User: What chemical problem does this site on the Azospirillum helix-turn-helix domain-containing protein pose for an antibody Fv?

The target sequence is: MGDSANGRGGKPHGEALADDMLEGAEQIGAFMGLKPRQVYHLQDKLPVFQIGAKLFARKSTIVRWIAEQEGRAAQ

The starting Fv is: VH: QVQLVQSGAEMKKPGASVKVSCKASGYTFTDYRMHWVRQAPGQGLEWMGWISPYNGNTNYAQKFQDWVTMTRDTSINTAYMELRLRSDDTAVYYCARLIPPDSDDDDEDWGQGTLVTVSS VL: DIQMTQSPSFLSASVGDRVTITCRASQGIEHYLAWYQQKPGKAPKLLIYAADKLARGVPSRFGGSGSGTEFTLTISSLQPEDFATYYCQQLNDYPLTFGPGTKVEIK

This is the structural model for those sequences.
């Protein structure tokens, strides 16, 4: 994997919008370990957003949100 | 089990406002967006918008943006739709728990409707 | 806004007939389409969701198909209780627009 960040036109890991974006309840659910139905039922509580009526989320935002939930529970 | 019970019929004049209530029971009120849909006599269905009971966020159809205000009171599991009335706003107003996009379940419920009559 | 059209606007058919109602969207909506039945004085009742999935308690004579811009509701053997107005609704983009309706009368 030595060629991903050099002068060969590689993209930053996990920071590029296309690599960080999840589209739809199926992709969001697969990333979080939830069924699509659970994603929709919880959408107002999860760090997801809509473009039109379709759901989107950033992987990085989800990870930070989970860390915040875990920190809150530890208190 | 799930019930959406709306307030009773209203008769109003143009320029007045009406506030229709929708009391939910049989489910966790904050888990589902509440939609409002209206139907003029003899006409089709028209989506007005939704409110999230969880955080109070709303999404209004642009046609209603300057005329409607949707609110909720989570202590009594009740959603409200307030509309500044014009002469062509006579309709039955429904609250509904609509199926989310790309859903794999079919839980959808409608209130009984509230007739609002606007007459000069 | 995504405009929804339905055809026919009105139909009259005999008990036992196969009935097909078409719904068209002004742009692609994938499978984000629902069908409703409404009888006079009643709230709409969900029949089909996600274009082709039958709602709980709906008779199996009802079926949905289509994707993209063209969708159909089929009643395989029309019954007297199927006298109603049928609406499609797209759920792809806000506002969540309904079709204008198709009124079905039994001969």
């Amino acid at each position: 994997m030595g060629d991903s960040a050099n002068g060969r036109g590689g993209k930053p890991h996990g920071e590029a919008l296309a690599d960080d974006m999840l589209e739809g309840a199926e992709q969001i659910g697969a990333f979080m370990g939830l069924k699509p139905r659970q994603v929709y039922h919880l959408q107002d509580k999860l760090p997801v957003f809509q473009i039109g009526a379709k759901l989107f989320a950033r992987k990085s935002t989800i990870v930070r949100w989970i860390a915040e939930q875990e920190g809150r529970a530890a208190q | 089990q799930v019930q959406l019970v709306q307030s009773g019929a209203e008769m109003k004049k143009p320029g007045a406002s009406v506030k229709v209530s929708c009391k939910a029971s049989g489910y966790t009120f904050t888990d589902y967006r509440m939609h409002w849909v209206r139907q003029a006599p003899g006409q089709g269905l028209e989506w007005m918008g939704w409110i999230s009971p969880y955080n109070g966020n709303t999404n209004y159809a642009q046609k209603f943006q300057d005329w409607v205000t949707m609110t909720r009171d989570t202590s009594i599991n009740t959603a409200y739709m307030e509309l500044r009335l014009r002469s062509d706003d006579t309709a039955v107003y429904y609250c509904a728990r609509l199926i989310p996009p790309d859903s794999d379940d079919d839980d959808e419920d409608w209130g009984q409707g509230t007739l609002v009559t606007v007459s000069s | 806004d995504i405009q929804m059209t339905q055809s026919p606007s009105f139909l009259s058919a005999s008990v036992g007939d196969r009935v097909t109602i078409t719904c068209r969207a002004s742009q692609g909506i994938e499978h984000y389409l629902a069908w409703y039945q409404q009888k006079p004085g009643k709230a709409p009742k969900l029949l089909i969701y996600a274009a082709d999935k039958l709602a709980r308690g709906v008779p199996s004579r009802f079926g949905g198909s289509g994707s993209g811009t063209e969708f159909t509701l089929t009643i395989s053997s029309l019954q007297p209780e199927d006298f109603a107005t049928y609406y499609c609704q797209q759920l792809n983009d806000y506002p969540l627009t309904f079709g204008p309706g198709t009124k079905v009368e039994i001969k």

Expert: The site mixes positive, negative, polar and aromatic side chains across helices, strands and loops, so a binder must match both charge and shape. Every structure and outcome here is a prediction, with no measured affinity behind it. Numbering runs sequentially along each chain, without an antibody scheme. Each mutant is compared with the parent, the best design so far.

User: Is heavy-chain p.Tyr54Arg expected to increase affinity?

Expert: No, a decrease is expected. This CDR-H2 tyrosine rests against target Asp44 and Lys45. The mutant cannot be placed reliably, but arginine may be repelled by that lysine.

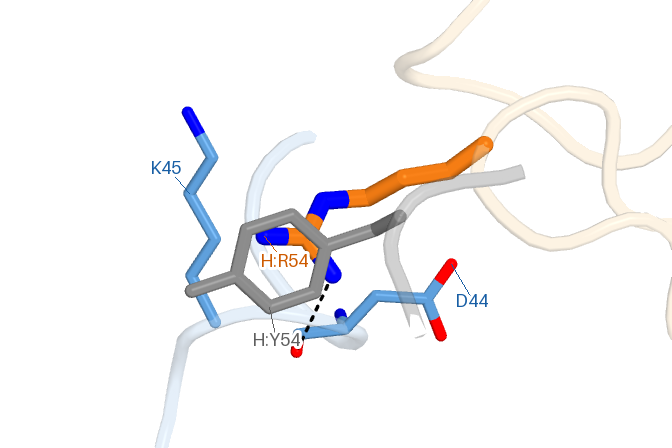
Heavy-chain p.Tyr54Arg by target Asp44 and Lys45, with the old side chain gray, the new one orange and target residues blue. Here and below, any dashes link polar atoms that lie close in one sampled model; the text counts only contacts that most of the models share.

User: Verdict on heavy-chain p.Tyr54Glu?

Expert: Predicted to be neutral, so the parent stays. The pose is again uncertain, but the ring appears replaceable. A negative charge near target Lys45 may compensate for lost packing.

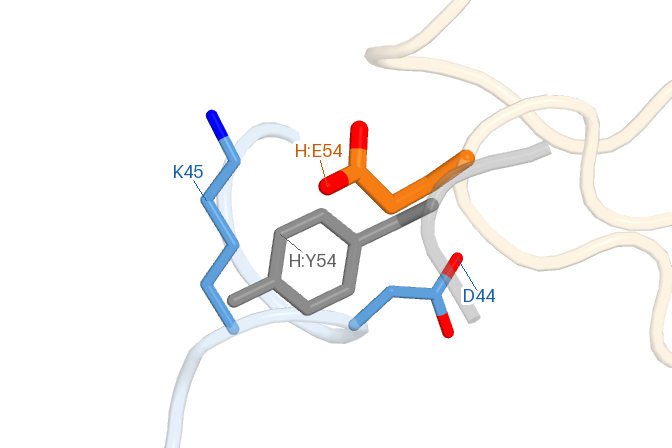
Heavy-chain p.Tyr54Glu by target Asp44 and Lys45.

User: Is heavy-chain p.Ser103Glu with p.Asp105Glu an upgrade or a downgrade?

Expert: A predicted downgrade. In CDR-H3, Ser103 grazes target Tyr40, while Asp105 lies against target Arg37 and hydrogen-bonds to His41. Longer acidic side chains may fit poorly, though without a dependable pose neither swap can be singled out.

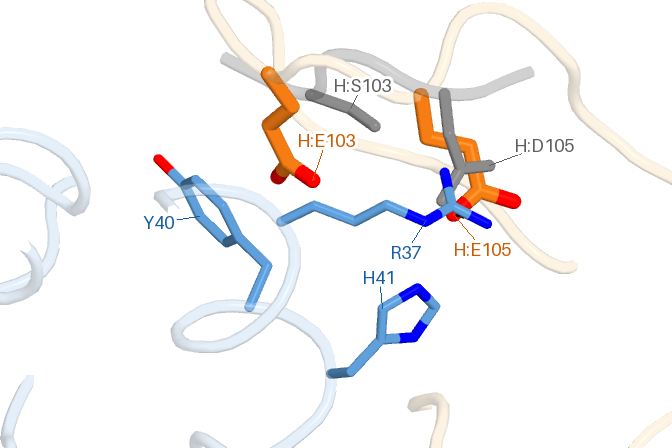
Heavy-chain p.Ser103Glu and p.Asp105Glu by target Arg37, Tyr40 and His41.

User: Would heavy-chain p.Ser52Tyr hold the target more firmly?

Expert: No, less firmly, by prediction. This small CDR-H2 serine hydrogen-bonds to target Asp44. The new contacts are unresolved, but tyrosine carries its hydroxyl much farther out and may crowd the spot.

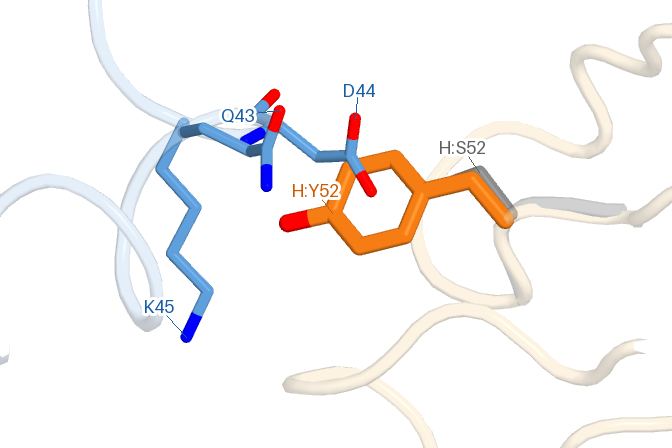
Heavy-chain p.Ser52Tyr, overlaid on the parent's pose, by target Gln43, Asp44 and Lys45.

User: Is heavy-chain p.Asp104Asn predicted to improve on the parent?

Expert: No, the two come out roughly equal. This CDR-H3 aspartate only brushes target Arg37, so its charge probably contributes little in this parent. Where the asparagine sits is unclear.

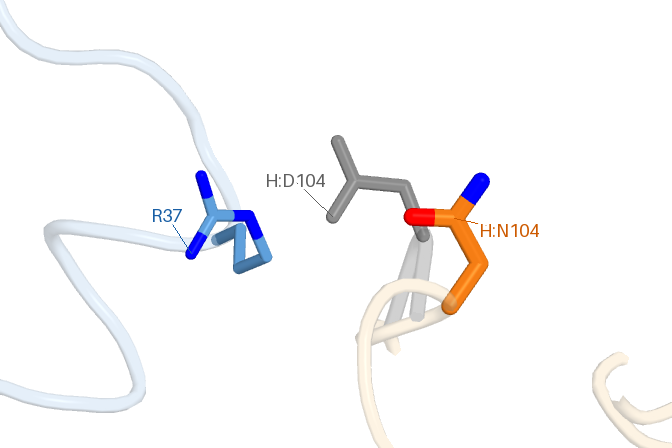
Heavy-chain p.Asp104Asn, overlaid on the parent's pose, by target Arg37.

User: Should heavy-chain p.Asp31Glu with p.Arg33Val raise affinity?

Expert: No, a drop is expected. In CDR-H1, Asp31 forms a salt bridge with target Lys45, while Arg33 forms one with Asp44 and hydrogen-bonds to Gln43 and Gln50. Glutamate keeps its charge, whereas valine can make none of arginine's polar side-chain bonds. That makes valine the likelier cause, but the swaps come together and the pose is unsettled.

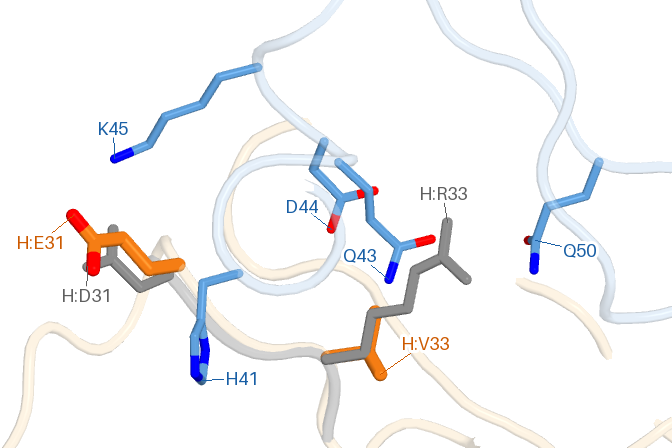
Heavy-chain p.Asp31Glu and p.Arg33Val, overlaid on the parent's pose, by target His41, Gln43, Asp44, Lys45 and Gln50.

User: What is the verdict on light-chain p.Asn92Phe?

Expert: Predicted to be beneficial, and this mutant becomes the parent. The CDR-L3 position makes a backbone-to-backbone hydrogen bond with target Ala53 both before and after. Such a bond needs no particular side chain, so the contacts leave the gain unexplained.

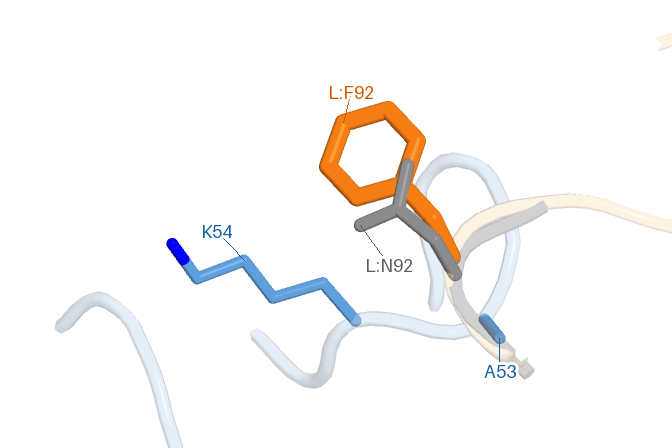
Light-chain p.Asn92Phe by target Ala53 and Lys54.

User: Upgrade or downgrade for light-chain p.Phe92Tyr with p.Tyr94Trp?

Expert: A downgrade in the predictions. Phe92 makes that backbone bond, and its CDR-L3 neighbour Tyr94 hydrogen-bonds to target Gln50 while lying against Gly52 and Ala53. Tryptophan is bulkier and lacks the hydroxyl, so it may suit this loop poorly. No trustworthy pose emerges, and either swap could be responsible.

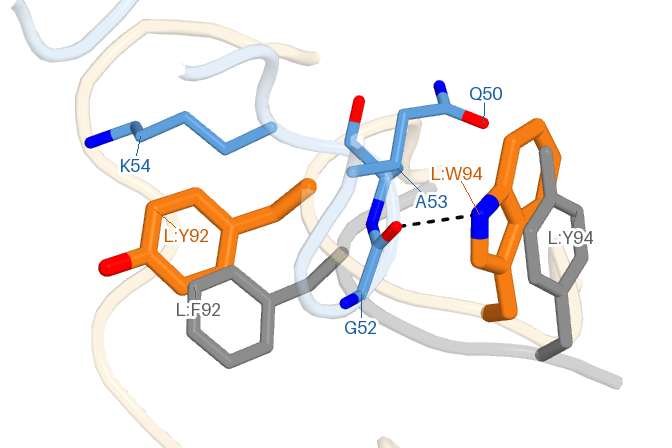
Light-chain p.Phe92Tyr and p.Tyr94Trp by target Gln50, Gly52, Ala53 and Lys54.

User: With heavy-chain p.Arg33Tyr, would the grip be firmer?

Expert: No, it is predicted to be far weaker. Arginine links target Gln43, Asp44 and Gln50 through a charged tip with several hydrogen-bond donors. The mutant's placement is uncertain, but one neutral hydroxyl seems a poor substitute.

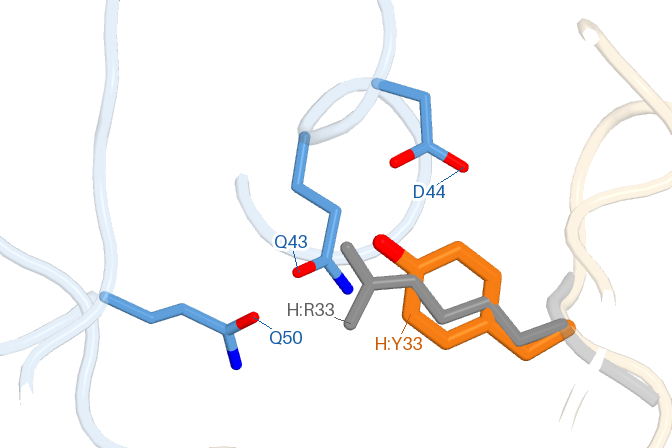
Heavy-chain p.Arg33Tyr, overlaid on the parent's pose, by target Gln43, Asp44 and Gln50.

User: Does light-chain p.Tyr32Ala come out ahead of the parent?

Expert: No, it is a predicted step backward. This CDR-L1 ring lies against target Lys54, whereas alanine keeps no consistent contact. An aromatic face suits lysine's hydrocarbon stem and charged tip, and a methyl group is probably too short.

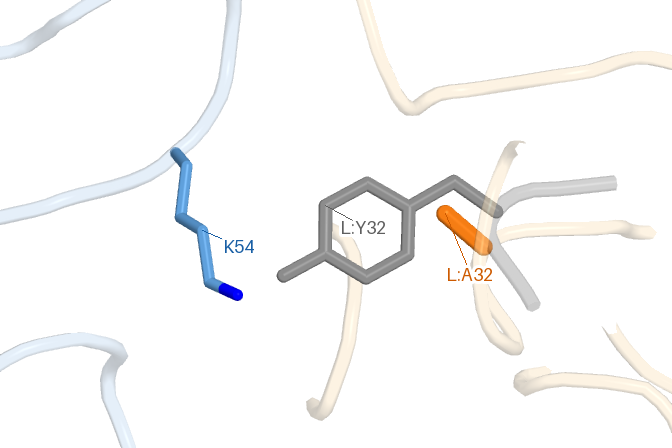
Light-chain p.Tyr32Ala by target Lys54.

User: Is an affinity increase expected from heavy-chain p.Arg33Asn?

Expert: No, a large decrease is expected, with no clear pose. Asparagine can donate hydrogen bonds, but it is uncharged and probably too short to span target Gln43, Asp44 and Gln50. Polarity alone appears insufficient.

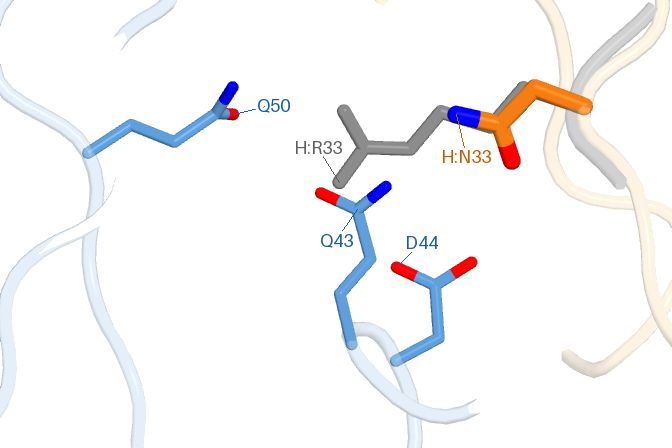
Heavy-chain p.Arg33Asn, overlaid on the parent's pose, by target Gln43, Asp44 and Gln50.

User: And the verdict on heavy-chain p.Arg33Trp with p.Ser103Phe?

Expert: Predicted to be strongly detrimental. Ser103 only skims target Arg37 in this parent, while tryptophan cannot reproduce Arg33's salt bridge with target Asp44. The result fits the single swaps at position 33, although the new contacts are unknown and phenylalanine's share cannot be separated.

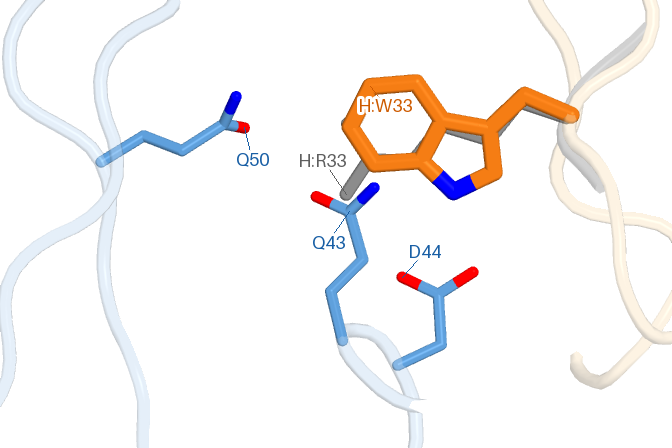
Heavy-chain p.Arg33Trp, from the paired mutant overlaid on the parent's pose, by target Gln43, Asp44 and Gln50.

User: Is heavy-chain p.Pro101Lys a move up or down?

Expert: Down, by prediction. This CDR-H3 proline sits against target Tyr40. The lysine cannot be located with confidence, but a long, positive side chain may be unwelcome on a helix that also carries target Arg37.

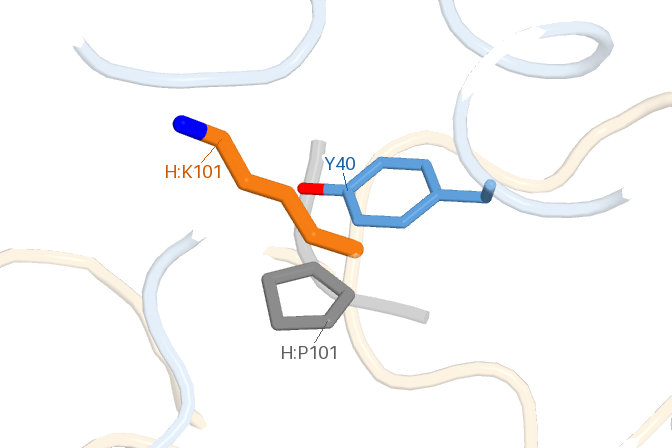
Heavy-chain p.Pro101Lys by target Tyr40.

User: Would heavy-chain p.Tyr32Gly tighten the hold?

Expert: Yes, the predicted hold is far firmer, making this the new parent. The CDR-H1 tyrosine packs against target His41 and hydrogen-bonds to it, whereas glycine bonds to it backbone to backbone. Heavy-chain Thr30 also gains a hydrogen bond to target Lys45, heavy-chain Arg97 gains one to His41, and light-chain Phe92 now rests on Lys54. Removing the ring plausibly lets the binder settle closer, so even a side chain making good contacts can be an obstacle.

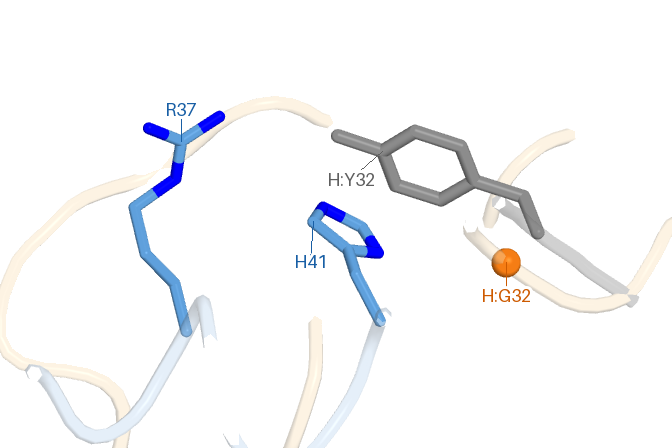
Heavy-chain p.Tyr32Gly by target Arg37 and His41.

User: Is heavy-chain p.Pro101Thr with p.Ser103Pro predicted to beat the parent?

Expert: Yes, it is an improvement, and both swaps carry forward. Thr101 keeps proline's contact with target Tyr40 and adds packing against Arg37. Ser103 only grazes target Pro36 and Arg37, and its replacement makes no lasting contact. Light-chain Glu30 also gains packing against target Lys54. Compact threonine may fit the helix while Pro103 shapes the loop, but neither earns the credit alone.

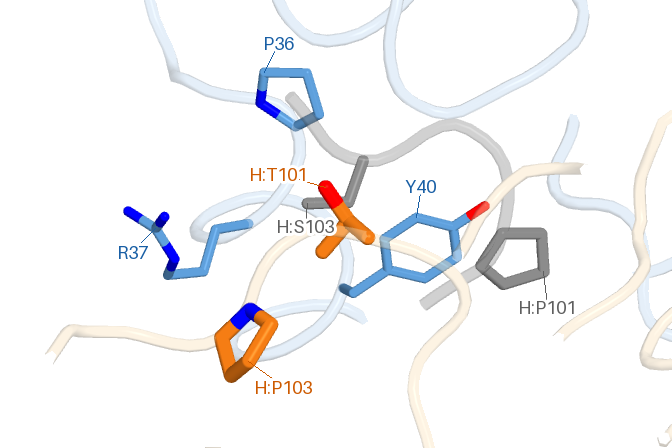
Heavy-chain p.Pro101Thr and p.Ser103Pro, with the earlier binder overlaid on the new pose, by target Pro36, Arg37 and Tyr40.

User: Should affinity rise with light-chain p.Tyr32Gln and p.Leu96Val?

Expert: No, a large fall is expected. Gln32 gives up the ring's packing on target Lys54 and merely brushes Tyr40, while Val96 in CDR-L3 loses leucine's faint contact with Ala53. Light-chain Leu91 gains packing on target Ala53, but light-chain Glu30 and Phe92 lose theirs on Lys54, as does light-chain Asp93 on Gly52. The alanine mutant suggests that losing the ring matters, though valine may contribute.

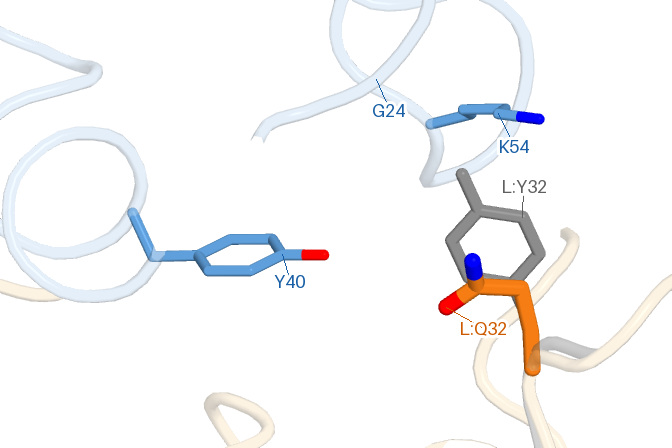
Light-chain p.Tyr32Gln, from the paired mutant, by target Gly24, Tyr40 and Lys54.

User: Verdict on heavy-chain p.Arg97Lys?

Expert: Neutral in the predictions, so arginine stays. At the base of CDR-H3, it hydrogen-bonds to target His41, which lysine scarcely reaches. That bond seems dispensable, perhaps because other residues still hold the histidine.

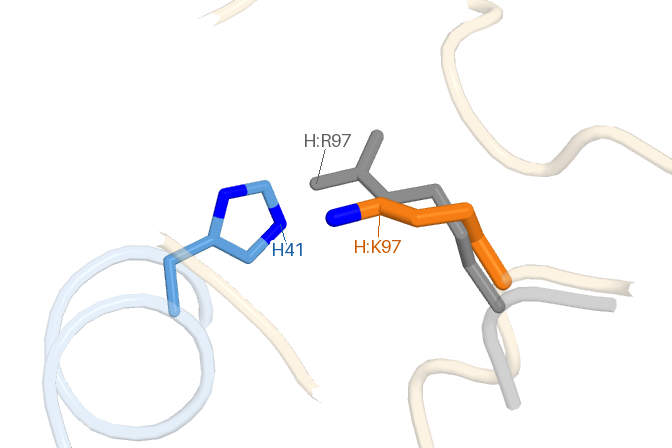
Heavy-chain p.Arg97Lys by target His41.

User: Is heavy-chain p.Arg33Gly with light-chain p.Glu30Tyr an upgrade or a downgrade?

Expert: A large predicted downgrade, without a reliable pose. Glycine removes the side chain linking target Gln43, Asp44 and Gln50. Glu30 in CDR-L1 forms a salt bridge with target Lys54 but sits near the like-charged Glu23, so tyrosine would remove both an attraction and a repulsion. Losing arginine could account for the result, leaving tyrosine's own effect unknown.

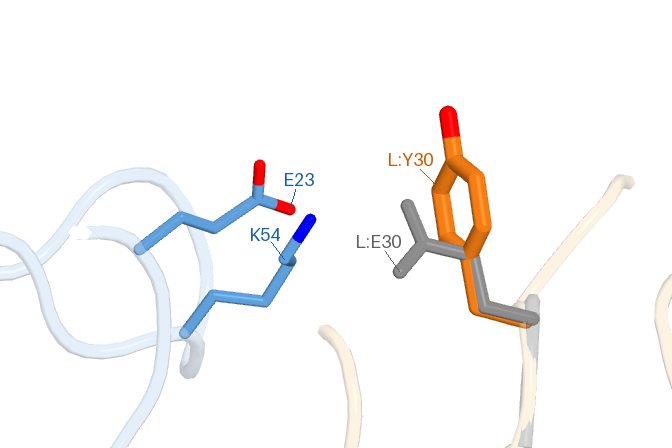
Light-chain p.Glu30Tyr, from the paired mutant overlaid on the parent's pose, by target Glu23 and Lys54.

User: Which design is best overall?

Expert: The one combining light-chain p.Asn92Phe with heavy-chain p.Tyr32Gly, p.Pro101Thr and p.Ser103Pro. It is predicted to bind far better than the start, and its interface is modelled with confidence.

Its sequence is: VH: QVQLVQSGAEMKKPGASVKVSCKASGYTFTDGRMHWVRQAPGQGLEWMGWISPYNGNTNYAQKFQDWVTMTRDTSINTAYMELRLRSDDTAVYYCARLIPTDPDDDDEDWGQGTLVTVSS VL: DIQMTQSPSFLSASVGDRVTITCRASQGIEHYLAWYQQKPGKAPKLLIYAADKLARGVPSRFGGSGSGTEFTLTISSLQPEDFATYYCQQLFDYPLTFGPGTKVEIK

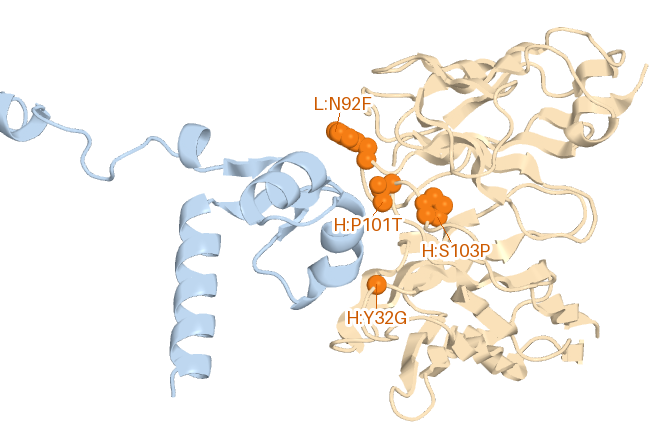
The whole final complex, with the target pale blue, the binder pale orange and side chains that differ from the start as orange spheres.

User: What does this target want from a binder?

Expert: Most consistently, the predictions favor arginine at heavy-chain 33, whose reach and charge link target Gln43, Asp44 and Gln50. Beside it they favor glycine at heavy-chain 32, bonding to the backbone of target His41. Heavy-chain Thr30 and Asp31 offer polar and acidic partners to target Lys45, and small Ser52 bonds to target Asp44.

Target Arg37 and Tyr40 appear to suit compact packing, supplied in CDR-H3 by Ile99, Pro100 and Thr101, with Pro103 nearby. Heavy-chain Asp104 forms a salt bridge with target Arg37 in the final model, although its value there is untested.

On the light chain, the predictions favor aromatic Tyr32 and Phe92 against target Lys54, with Glu30 supplying the opposite charge and Tyr94 meeting target Gln50, Gly52 and Ala53.

Heavy-chain 54 tolerates glutamate and heavy-chain 97 tolerates lysine, neither with a predicted gain. The predictions argue against replacing heavy-chain Arg33, removing the light-chain Tyr32 ring, placing a bulky ring at heavy-chain 32 or 52, and putting a long, positive side chain at heavy-chain 54 or 101.